# Reading an antibody interface on an anti-sigma factor antagonist

The surface covered by this antibody Fv is a mostly helical face of an anti-sigma factor antagonist from Acanthopleuribacteraceae, where hydrophobic side chains lie among charged ones. All the structures and binding effects described here are computed, not measured.

Target sequence: MTVKCDTLDNLTVIRVAGRLDSVTCSELEDKTLRTIGAGQHNLILDLSEVPFISSAGLRVILIATKKVHGQGKLVLCGLKAQVREIIEMAGFHNIIKVYDDLEGAKAVFG

Starting antibody: VH: EVQLVQSGAEVKKPGSSVKVSCKASGYTFTDYPMHWVRQAPGQGLEWIGYIDPEDGETKYAQKFQGRVTLTSDKSTSTAYMELSSLRSEDTAVYYCARKEPLMFALDVWGQGTTVTVSS VL: DIQMTQSPSSLSASVGDRVTITCRASEHVLLLLSWYQQKPGKVPKLLIYNADFLEEGVPSRFSGSGSGTDFTLTISSLQPEDVATYYCQHSLNGLFTFGQGTRLEIK

Predicted complex (target, then binder):
Amino acid sequence: MTVKCDTLDNLTVIRVAGRLDSVTCSELEDKTLRTIGAGQHNLILDLSEVPFISSAGLRVILIATKKVHGQGKLVLCGLKAQVREIIEMAGFHNIIKVYDDLEGAKAVFG
Amino acid sequence: EVQLVQSGAEVKKPGSSVKVSCKASGYTFTDYPMHWVRQAPGQGLEWIGYIDPEDGETKYAQKFQGRVTLTSDKSTSTAYMELSSLRSEDTAVYYCARKEPLMFALDVWGQGTTVTVSS
Amino acid sequence: DIQMTQSPSSLSASVGDRVTITCRASEHVLLLLSWYQQKPGKVPKLLIYNADFLEEGVPSRFSGSGSGTDFTLTISSLQPEDVATYYCQHSLNGLFTFGQGTRLEIK
Repeated sequence: MTVKCDTLDNLTVIRVAGRLDSVTCSELEDKTLRTIGAGQHNLILDLSEVPFISSAGLRVILIATKKVHGQGKLVLCGLKAQVREIIEMAGFHNIIKVYDDLEGAKAVFG
Repeated sequence: EVQLVQSGAEVKKPGSSVKVSCKASGYTFTDYPMHWVRQAPGQGLEWIGYIDPEDGETKYAQKFQGRVTLTSDKSTSTAYMELSSLRSEDTAVYYCARKEPLMFALDVWGQGTTVTVSS
Repeated sequence: DIQMTQSPSSLSASVGDRVTITCRASEHVLLLLSWYQQKPGKVPKLLIYNADFLEEGVPSRFSGSGSGTDFTLTISSLQPEDVATYYCQHSLNGLFTFGQGTRLEIK
């Protein structure tokens, strides 16, 4: 699993590749919390190279969403079919905006 | 302060209907789905369904499908539960409770409305 | 339908005891599990959400753990005011189901 962050002004794009499970999710949590702690509250989580997400991965997304709430927003993009199904079963699509790709997600932050 | 205030106790005959109201205050009504839960005397909690006041979407537990109708009125911040074809086993305390979206849980509960169904 | 089975159905413990209550889901519910406390004559109160997050104002002696199908509520040091019935509840697919409840008493 790899995590890459690209920050531009008031927007950080966090790209994840590989499985998000209990073994791998701590790196994502760490980088996400550091980004928010540095003052960035507008986040895109690009999951286009993530084939699977577990409850531990969902927990990281929830923590990040809660921490930016009221100050900015976190959005998701590029969900593969299996990940999209899990996100929808959990009901996360009702609290987090989901876009087809990174370009669409970036457009929301203008 | 966030509050849910429900209508008063009801005594009903079998075969009739009951409509319970739940008035919300202290928050943006349309941001939080409203759930309904009942508790028969001496028994546990039983989920009935929810309504999303923003768009009117409803979902019902299978047991209540066809007998329950959930509605809301945005202008008065009030949710309603109507249960028809009442039977004695519908005797219970009926609660409204709001769902906090990020918690996926019922964070604020009404005081409950006792519905007694007897001949 | 997903059934939620709590264990035990009732228990009696002494002040200061560590108490554990378990909840088993018949199917995987991710982390979407909450715990509620209902004291005698009172409305239910949320304690734990999303398996292990503590609700504001809830004493730190309460904690939750688990994911998937097996979940636990723990009271690290039982207090007299913890006499209540405890319920677990899942919210998978927007459907809520409560466990049958666990009655906790002080002996």

Residues are numbered sequentially along each chain. At the start, heavy-chain Leu102 and Phe104 rest against target Ile95. Light-chain Leu30, Leu31 and Leu32 together cover target Leu58, Arg59, Ile86 and Ala90, and light-chain Asp52 forms a salt bridge with target Arg59. Each mutant is compared with the parent sequence, meaning the best design so far.

## The light-chain loops and their heavy-chain neighbours

Is the mutant with heavy-chain M103I and light-chain L31I predicted to bind more strongly?

Prediction: No, it appears to bind far more weakly. In the parent sequence, light-chain Leu31 in CDR-L1 lies against target Leu58 and Arg59, while heavy-chain Met103 in CDR-H3 has no lasting contact. Isoleucine branches closer to the backbone and may fit either loop poorly, but the mutant cannot be placed reliably on the target, so the cause is uncertain.

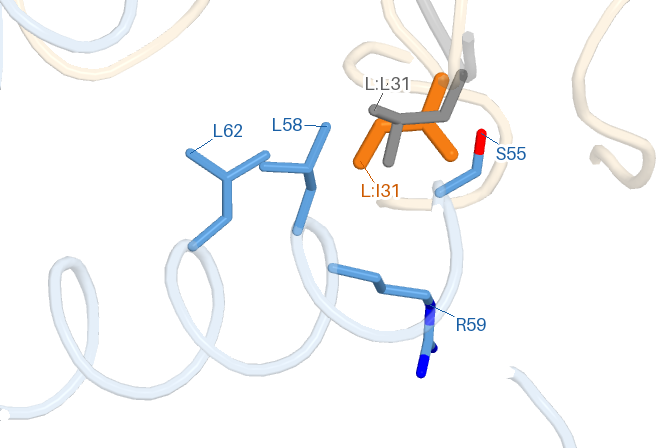
Light-chain L31I is shown with the old side chain gray, the new one orange, and target Ser55, Leu58, Arg59 and Leu62 blue. Each close-up shows one of several predicted models, with close polar atoms joined by dashes; the text follows the consensus of the predictions, so the two can differ.

How is binding affected by heavy-chain P101K with light-chain L31I and N93G?

Prediction: Very negatively. Heavy-chain Pro101 only grazes target Ile95, while light-chain Asn93 in CDR-L3 touches target Met89 and shares a backbone hydrogen bond with it. Removing proline and adding glycine could loosen both loops, though there is no dependable model of the complex to check.

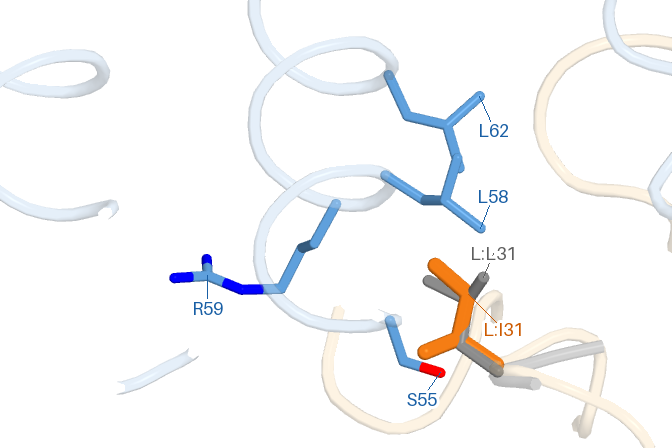
Light-chain L31I is shown with target Ser55, Leu58, Arg59 and Leu62.

Is binding preserved with heavy-chain D52K and light-chain G94Q?

Prediction: Preserved and improved. Light-chain Gly94 has no steady partner, whereas glutamine reaches just far enough to brush target Met89, Gly91 and Asn94. Heavy-chain position 52, in CDR-H2, reverses its charge without gaining a stable contact here. Such light contacts do not fully explain the gain. Both changes enter the parent sequence.

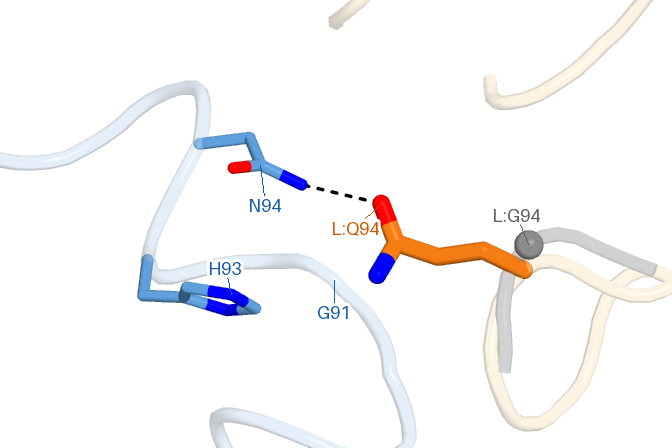
Light-chain G94Q is shown with target Gly91, His93 and Asn94.

## CDR-H3 and the patch around target Ile95

Is heavy-chain L102F with light-chain F53G worth synthesizing for tighter binding?

Prediction: Yes, likely worth it. In the current parent sequence, heavy-chain Leu102 touches target His69 and Ile95. Phenylalanine adds target Lys66, whose long hydrocarbon stem suits a flat ring. Light-chain F53G, in CDR-L2, gives up contact with target Arg59 and Ile63.

Nearby, target Leu62 trades light-chain Asn50 for heavy-chain Phe104. That asparagine gains a backbone hydrogen bond to target Arg59, while light-chain Tyr49 loses its bond to target Lys66. Either change could drive the improvement, and both are kept.

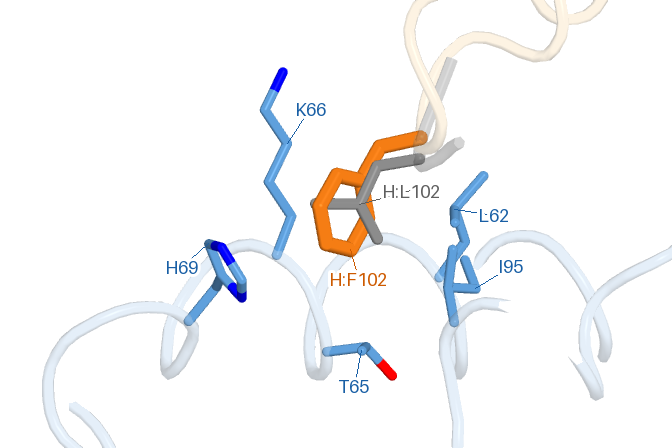
Heavy-chain L102F is shown with target Leu62, Thr65, Lys66, His69 and Ile95.

With heavy-chain F104Y and light-chain N50K and Q94K, is binding tightened or loosened?

Prediction: Greatly loosened, by the look of it. Heavy-chain Phe104 sits among target Leu62, Gly91, Phe92 and Ile95, an oily setting where a hydroxyl may be costly. The lysines replace two hydrogen-bonding residues, light-chain Asn50 and Gln94, the latter now bonded to the backbone of target Glu88. No reliable arrangement emerges to separate these effects.

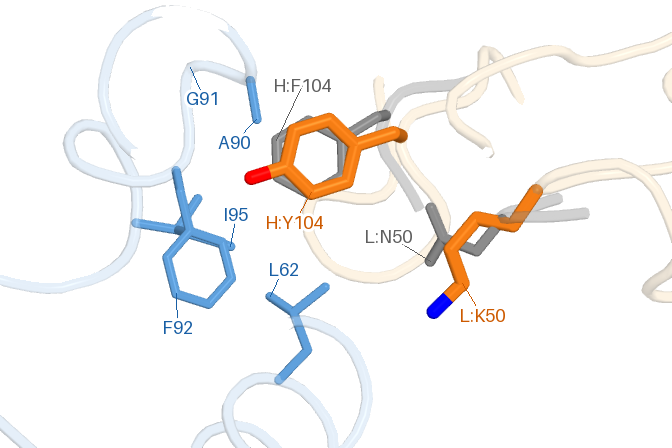
Heavy-chain F104Y and light-chain N50K are shown with target Leu62, Gly91, Phe92 and Ile95.

Is the mutant with heavy-chain F104L and light-chain Q94F expected to bind more strongly?

Prediction: No, it appears much weaker. Leucine is hydrophobic but may underfill the space held by heavy-chain Phe104, and a phenylalanine side chain cannot reproduce the hydrogen bond from light-chain Gln94 to target Glu88. Both ideas are inferences, since this mutant's position on the target is uncertain.

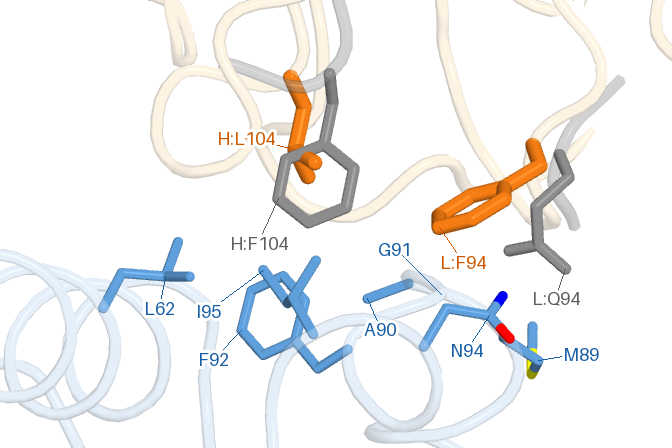
Heavy-chain F104L and light-chain Q94F are shown with target Leu62, Met89, Gly91, Phe92 and Ile95.

How is binding affected by heavy-chain F102L and F104Y with light-chain S91H?

Prediction: Very negatively. Heavy-chain Leu102 loses target Lys66. Heavy-chain Tyr104 hydrogen-bonds to the backbone of target Gly91 but leaves target Leu62 and Phe92, probably a poor exchange. Light-chain His91 skims target Ala90, where serine had no steady contact. Elsewhere, light-chain Leu30 loses target Ile86 and Ala90, and light-chain Asn50 loses its hydrogen bond.

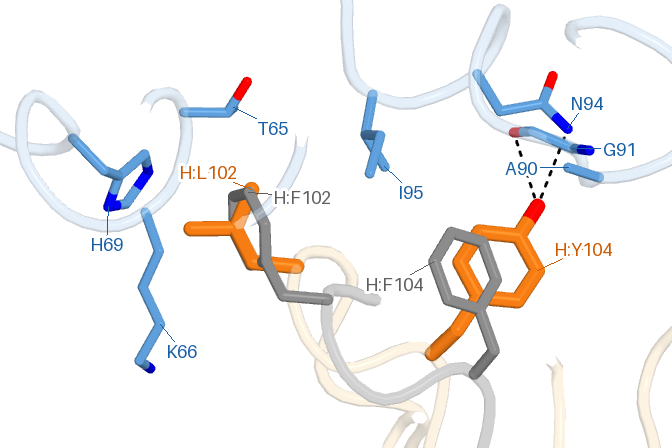
Heavy-chain F104Y and F102L are shown with target Lys66, His69, Gly91 and Ile95.

## CDR-L1 and the helix carrying target Leu58

Is heavy-chain L106M with light-chain L31I worth making for tighter binding?

Prediction: No, it probably binds worse. Light-chain Ile31 touches target Ser55 and Arg59, but lacks leucine's contact with target Leu58 and its backbone hydrogen bond to target Ser55. Heavy-chain Phe104 also loses target Leu62. Isoleucine's shape is a plausible cause, although heavy-chain position 106, with no steady contact in either form, could act indirectly.

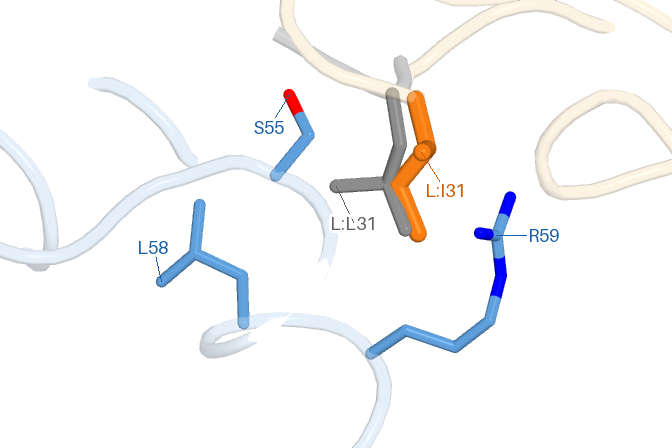
Light-chain L31I is shown with target Ser55, Leu58 and Arg59.

Is binding preserved with heavy-chain Y32H and light-chain L31F and E55N?

Prediction: Preserved and improved. Light-chain Phe31 lies against target Ser55, Leu58 and Arg59 and, unlike leucine, extends to target Leu62 and Phe92. Heavy-chain Phe102 gains target Thr65 and light-chain Gln94 gains target Gly91, while light-chain Leu30 loses target Ile86.

Heavy-chain position 32 in CDR-H1 and light-chain position 55 in CDR-L2 make no lasting contact before or after. The ring's wider hydrophobic coverage is therefore a likely explanation, though it is not tested alone. All three changes are carried forward.

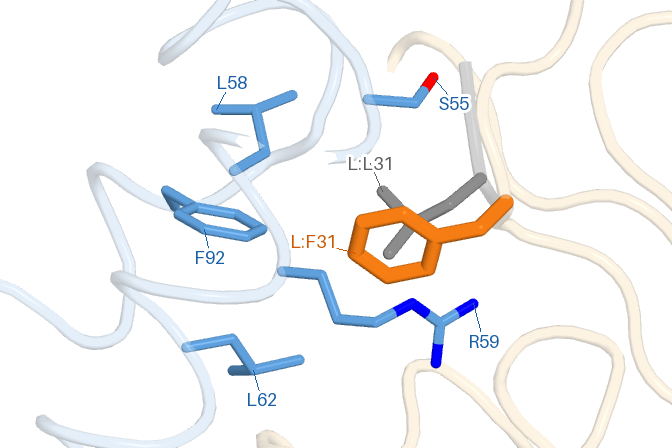
Light-chain L31F is shown with target Ser55, Leu58, Arg59, Leu62 and Phe92.

## Heavy-chain position 102 and the surrounding interface

With heavy-chain F102Y and F104K, is binding tightened or loosened?

Prediction: Sharply loosened, it seems. Heavy-chain Tyr102 keeps phenylalanine's contacts with target Thr65, Lys66, His69 and Ile95. Heavy-chain Lys104 retains target Phe92 and bonds to the backbone of target Ala90, but loses target Leu62, Gly91 and Ile95. Putting a charge in this hydrophobic patch is the likelier problem.

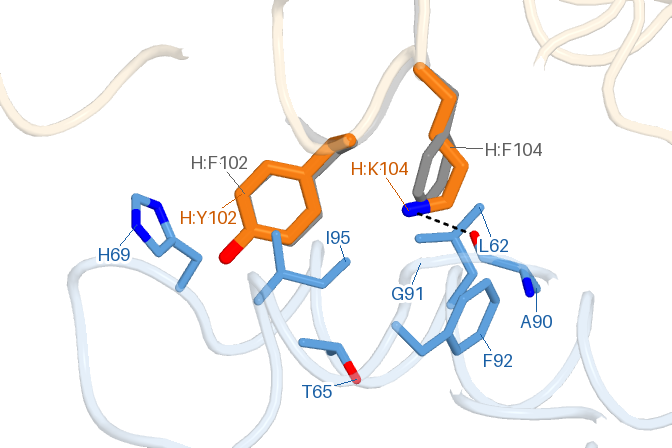
Heavy-chain F102Y and F104K are shown with target Leu62, His69, Ala90, Phe92 and Ile95.

Is the mutant with heavy-chain F102R and light-chain F31N predicted to bind more strongly?

Prediction: No, it appears to bind far more weakly. Arginine would bring positive charge near target Lys66, and small, polar asparagine seems unlikely to cover target Leu58, Leu62 and Phe92 as the ring does. The mutant yields no trustworthy complex, so its contacts are unknown.

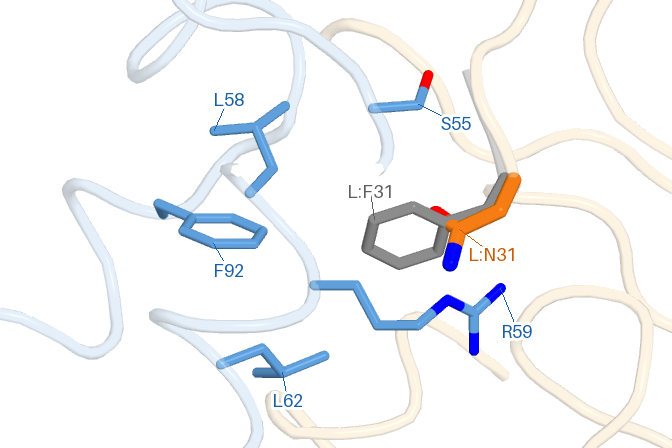
Light-chain F31N, laid onto the parent sequence's pose, is shown with target Ser55, Leu58, Arg59, Leu62 and Phe92.

How is binding affected by heavy-chain F102Y with light-chain D52N and L92P?

Prediction: Very negatively. Heavy-chain Tyr102 keeps the ring's contacts, adding target Leu62 and a hydrogen bond to target His69. However, light-chain Asn52 reduces the salt bridge with target Arg59 to a hydrogen bond, and light-chain Pro92 gives up leucine's contact with target Met89. Light-chain Gln94 also loses target Glu88 and Gly91, perhaps because proline reshapes CDR-L3.

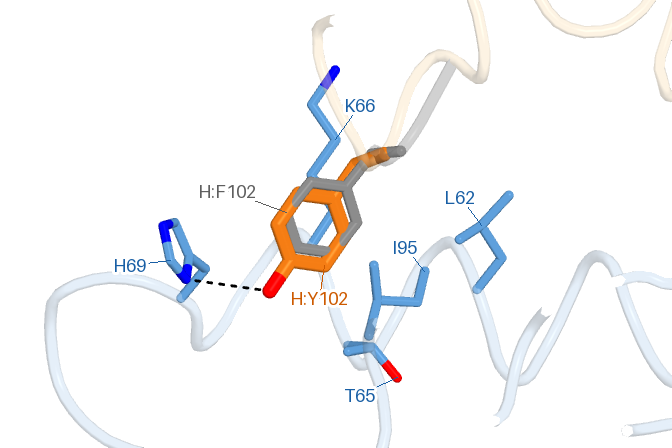
Heavy-chain F102Y is shown with target Leu62, Thr65, Lys66, His69 and Ile95.

Is binding preserved with heavy-chain F102L and light-chain F31I?

Prediction: No, it is greatly reduced. Heavy-chain Leu102 loses target Thr65, and light-chain Ile31 loses target Leu58, Leu62 and Phe92. The backbone hydrogen bond between light-chain Asn50 and target Arg59 also disappears. Both replacements are hydrophobic, which suggests that size and shape matter too.

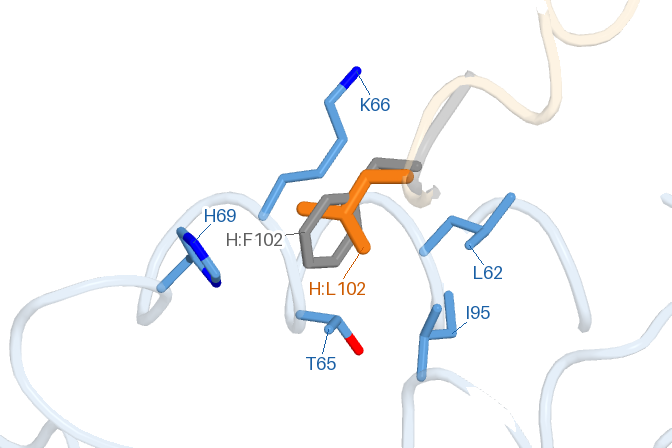
Heavy-chain F102L is shown with target Leu62, Thr65, Lys66, His69 and Ile95.

## CDR-L1 and the patch around target Ala90

Is light-chain L30Y with F31Y worth synthesizing for tighter binding?

Prediction: No, it probably binds much worse. Light-chain Tyr30 keeps target Leu58 but exchanges target Ala90 for Ser55 and Ile86. Light-chain Tyr31 touches the same residues as phenylalanine. Extra bulk at the first position or a buried hydroxyl at the second may be responsible, but the contacts alone do not explain so large a drop.

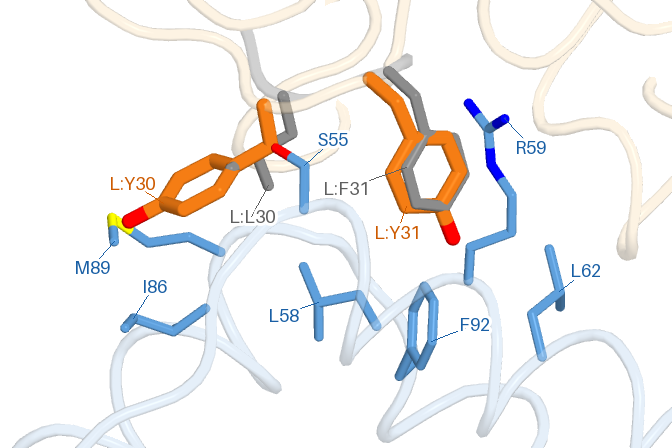
Light-chain F31Y and L30Y are shown with target Ser55, Leu58, Leu62, Ile86 and Phe92.

With heavy-chain F104I and light-chain L30Y and L32Y, is binding tightened or loosened?

Prediction: Much loosened, by the look of it. Light-chain Tyr30 leaves target Leu58 and Ala90 and hydrogen-bonds to target Glu85. Light-chain Tyr32 keeps target Ala90 and bonds to the backbone of target Ile86. The antibody shifts, however: heavy-chain Ile104 touches only target Ala90 and Phe92, light-chain Phe31 loses target Arg59 and Leu62, and heavy-chain Phe102 loses target His69. The new bonds apparently cannot make up for the displaced packing.

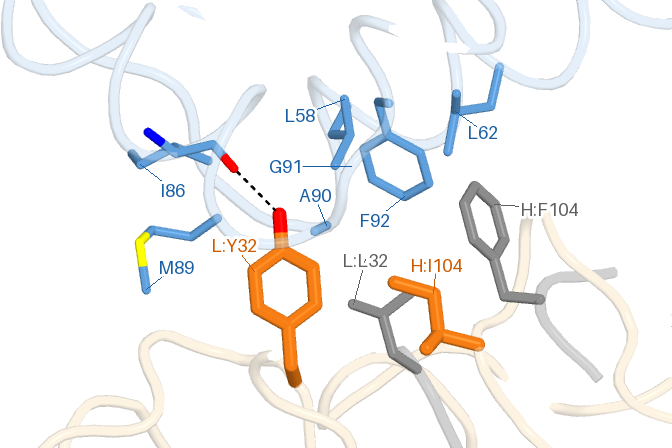
Heavy-chain F104I and light-chain L32Y are shown with target Leu62, Ile86, Ala90 and Phe92.

Is the mutant with light-chain L30Y and L32W expected to bind more strongly?

Prediction: No, it appears far weaker. Light-chain Tyr30 moves from target Leu58 and Ala90 to Ile86 and Met89, while light-chain Trp32 keeps target Ala90 and adds Leu58. Light-chain Phe31 loses target Phe92, and light-chain Gln94 loses target Glu88 and Gly91. The larger rings may crowd their neighbours out of place.

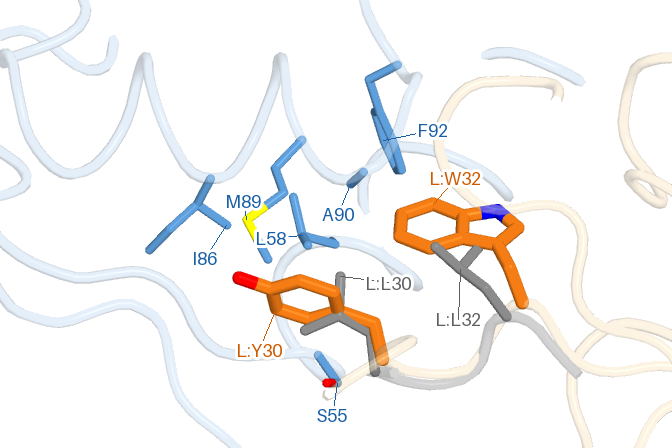
Light-chain L30Y and L32W are shown with target Leu58, Ile86, Met89, Ala90 and Phe92.

## The whole interface

The best design carries heavy-chain Y32H, D52K and L102F with light-chain L31F, F53G, E55N and G94Q, and is predicted to bind far better than the starting antibody. In its confidently modelled complex, heavy-chain Lys52 hydrogen-bonds to target Asn94, and light-chain Gln94 bonds to the backbone of target Glu88 and Met89.

Final sequence: VH: EVQLVQSGAEVKKPGSSVKVSCKASGYTFTDHPMHWVRQAPGQGLEWIGYIKPEDGETKYAQKFQGRVTLTSDKSTSTAYMELSSLRSEDTAVYYCARKEPFMFALDVWGQGTTVTVSS VL: DIQMTQSPSSLSASVGDRVTITCRASEHVLFLLSWYQQKPGKVPKLLIYNADGLNEGVPSRFSGSGSGTDFTLTISSLQPEDVATYYCQHSLNQLFTFGQGTRLEIK

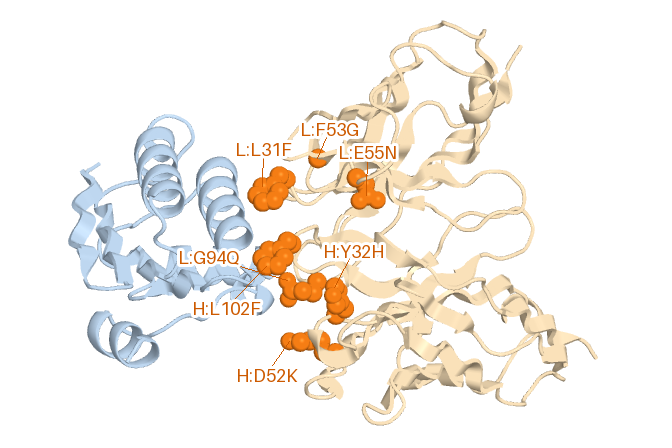
The final complex is shown with the target pale blue, the antibody pale orange and the side chains that differ from the start as orange spheres.

The predictions favor three phenylalanines across this surface: light-chain Phe31 over target Leu58, Leu62 and Phe92; heavy-chain Phe104 against target Leu62, Gly91, Phe92 and Ile95; and heavy-chain Phe102 along target Thr65, Lys66, His69 and Ile95. Tyrosine preserves the contacts at heavy-chain position 102, but appears only in mutants predicted to be much weaker.

Around those rings, they favor leucines at light-chain positions 30, 32 and 92, a negative charge at light-chain position 52 facing target Arg59, and light-chain Asn93 and Gln94 hydrogen-bonding to the target backbone.

They disfavor smaller or charged replacements for the rings, isoleucine at light-chain position 31, bulky aromatics on either side of it, and hydrogen bonds gained at the expense of hydrophobic packing, as with heavy-chain Tyr104. Because every mutant combines changes, each preference at a single position remains an inference.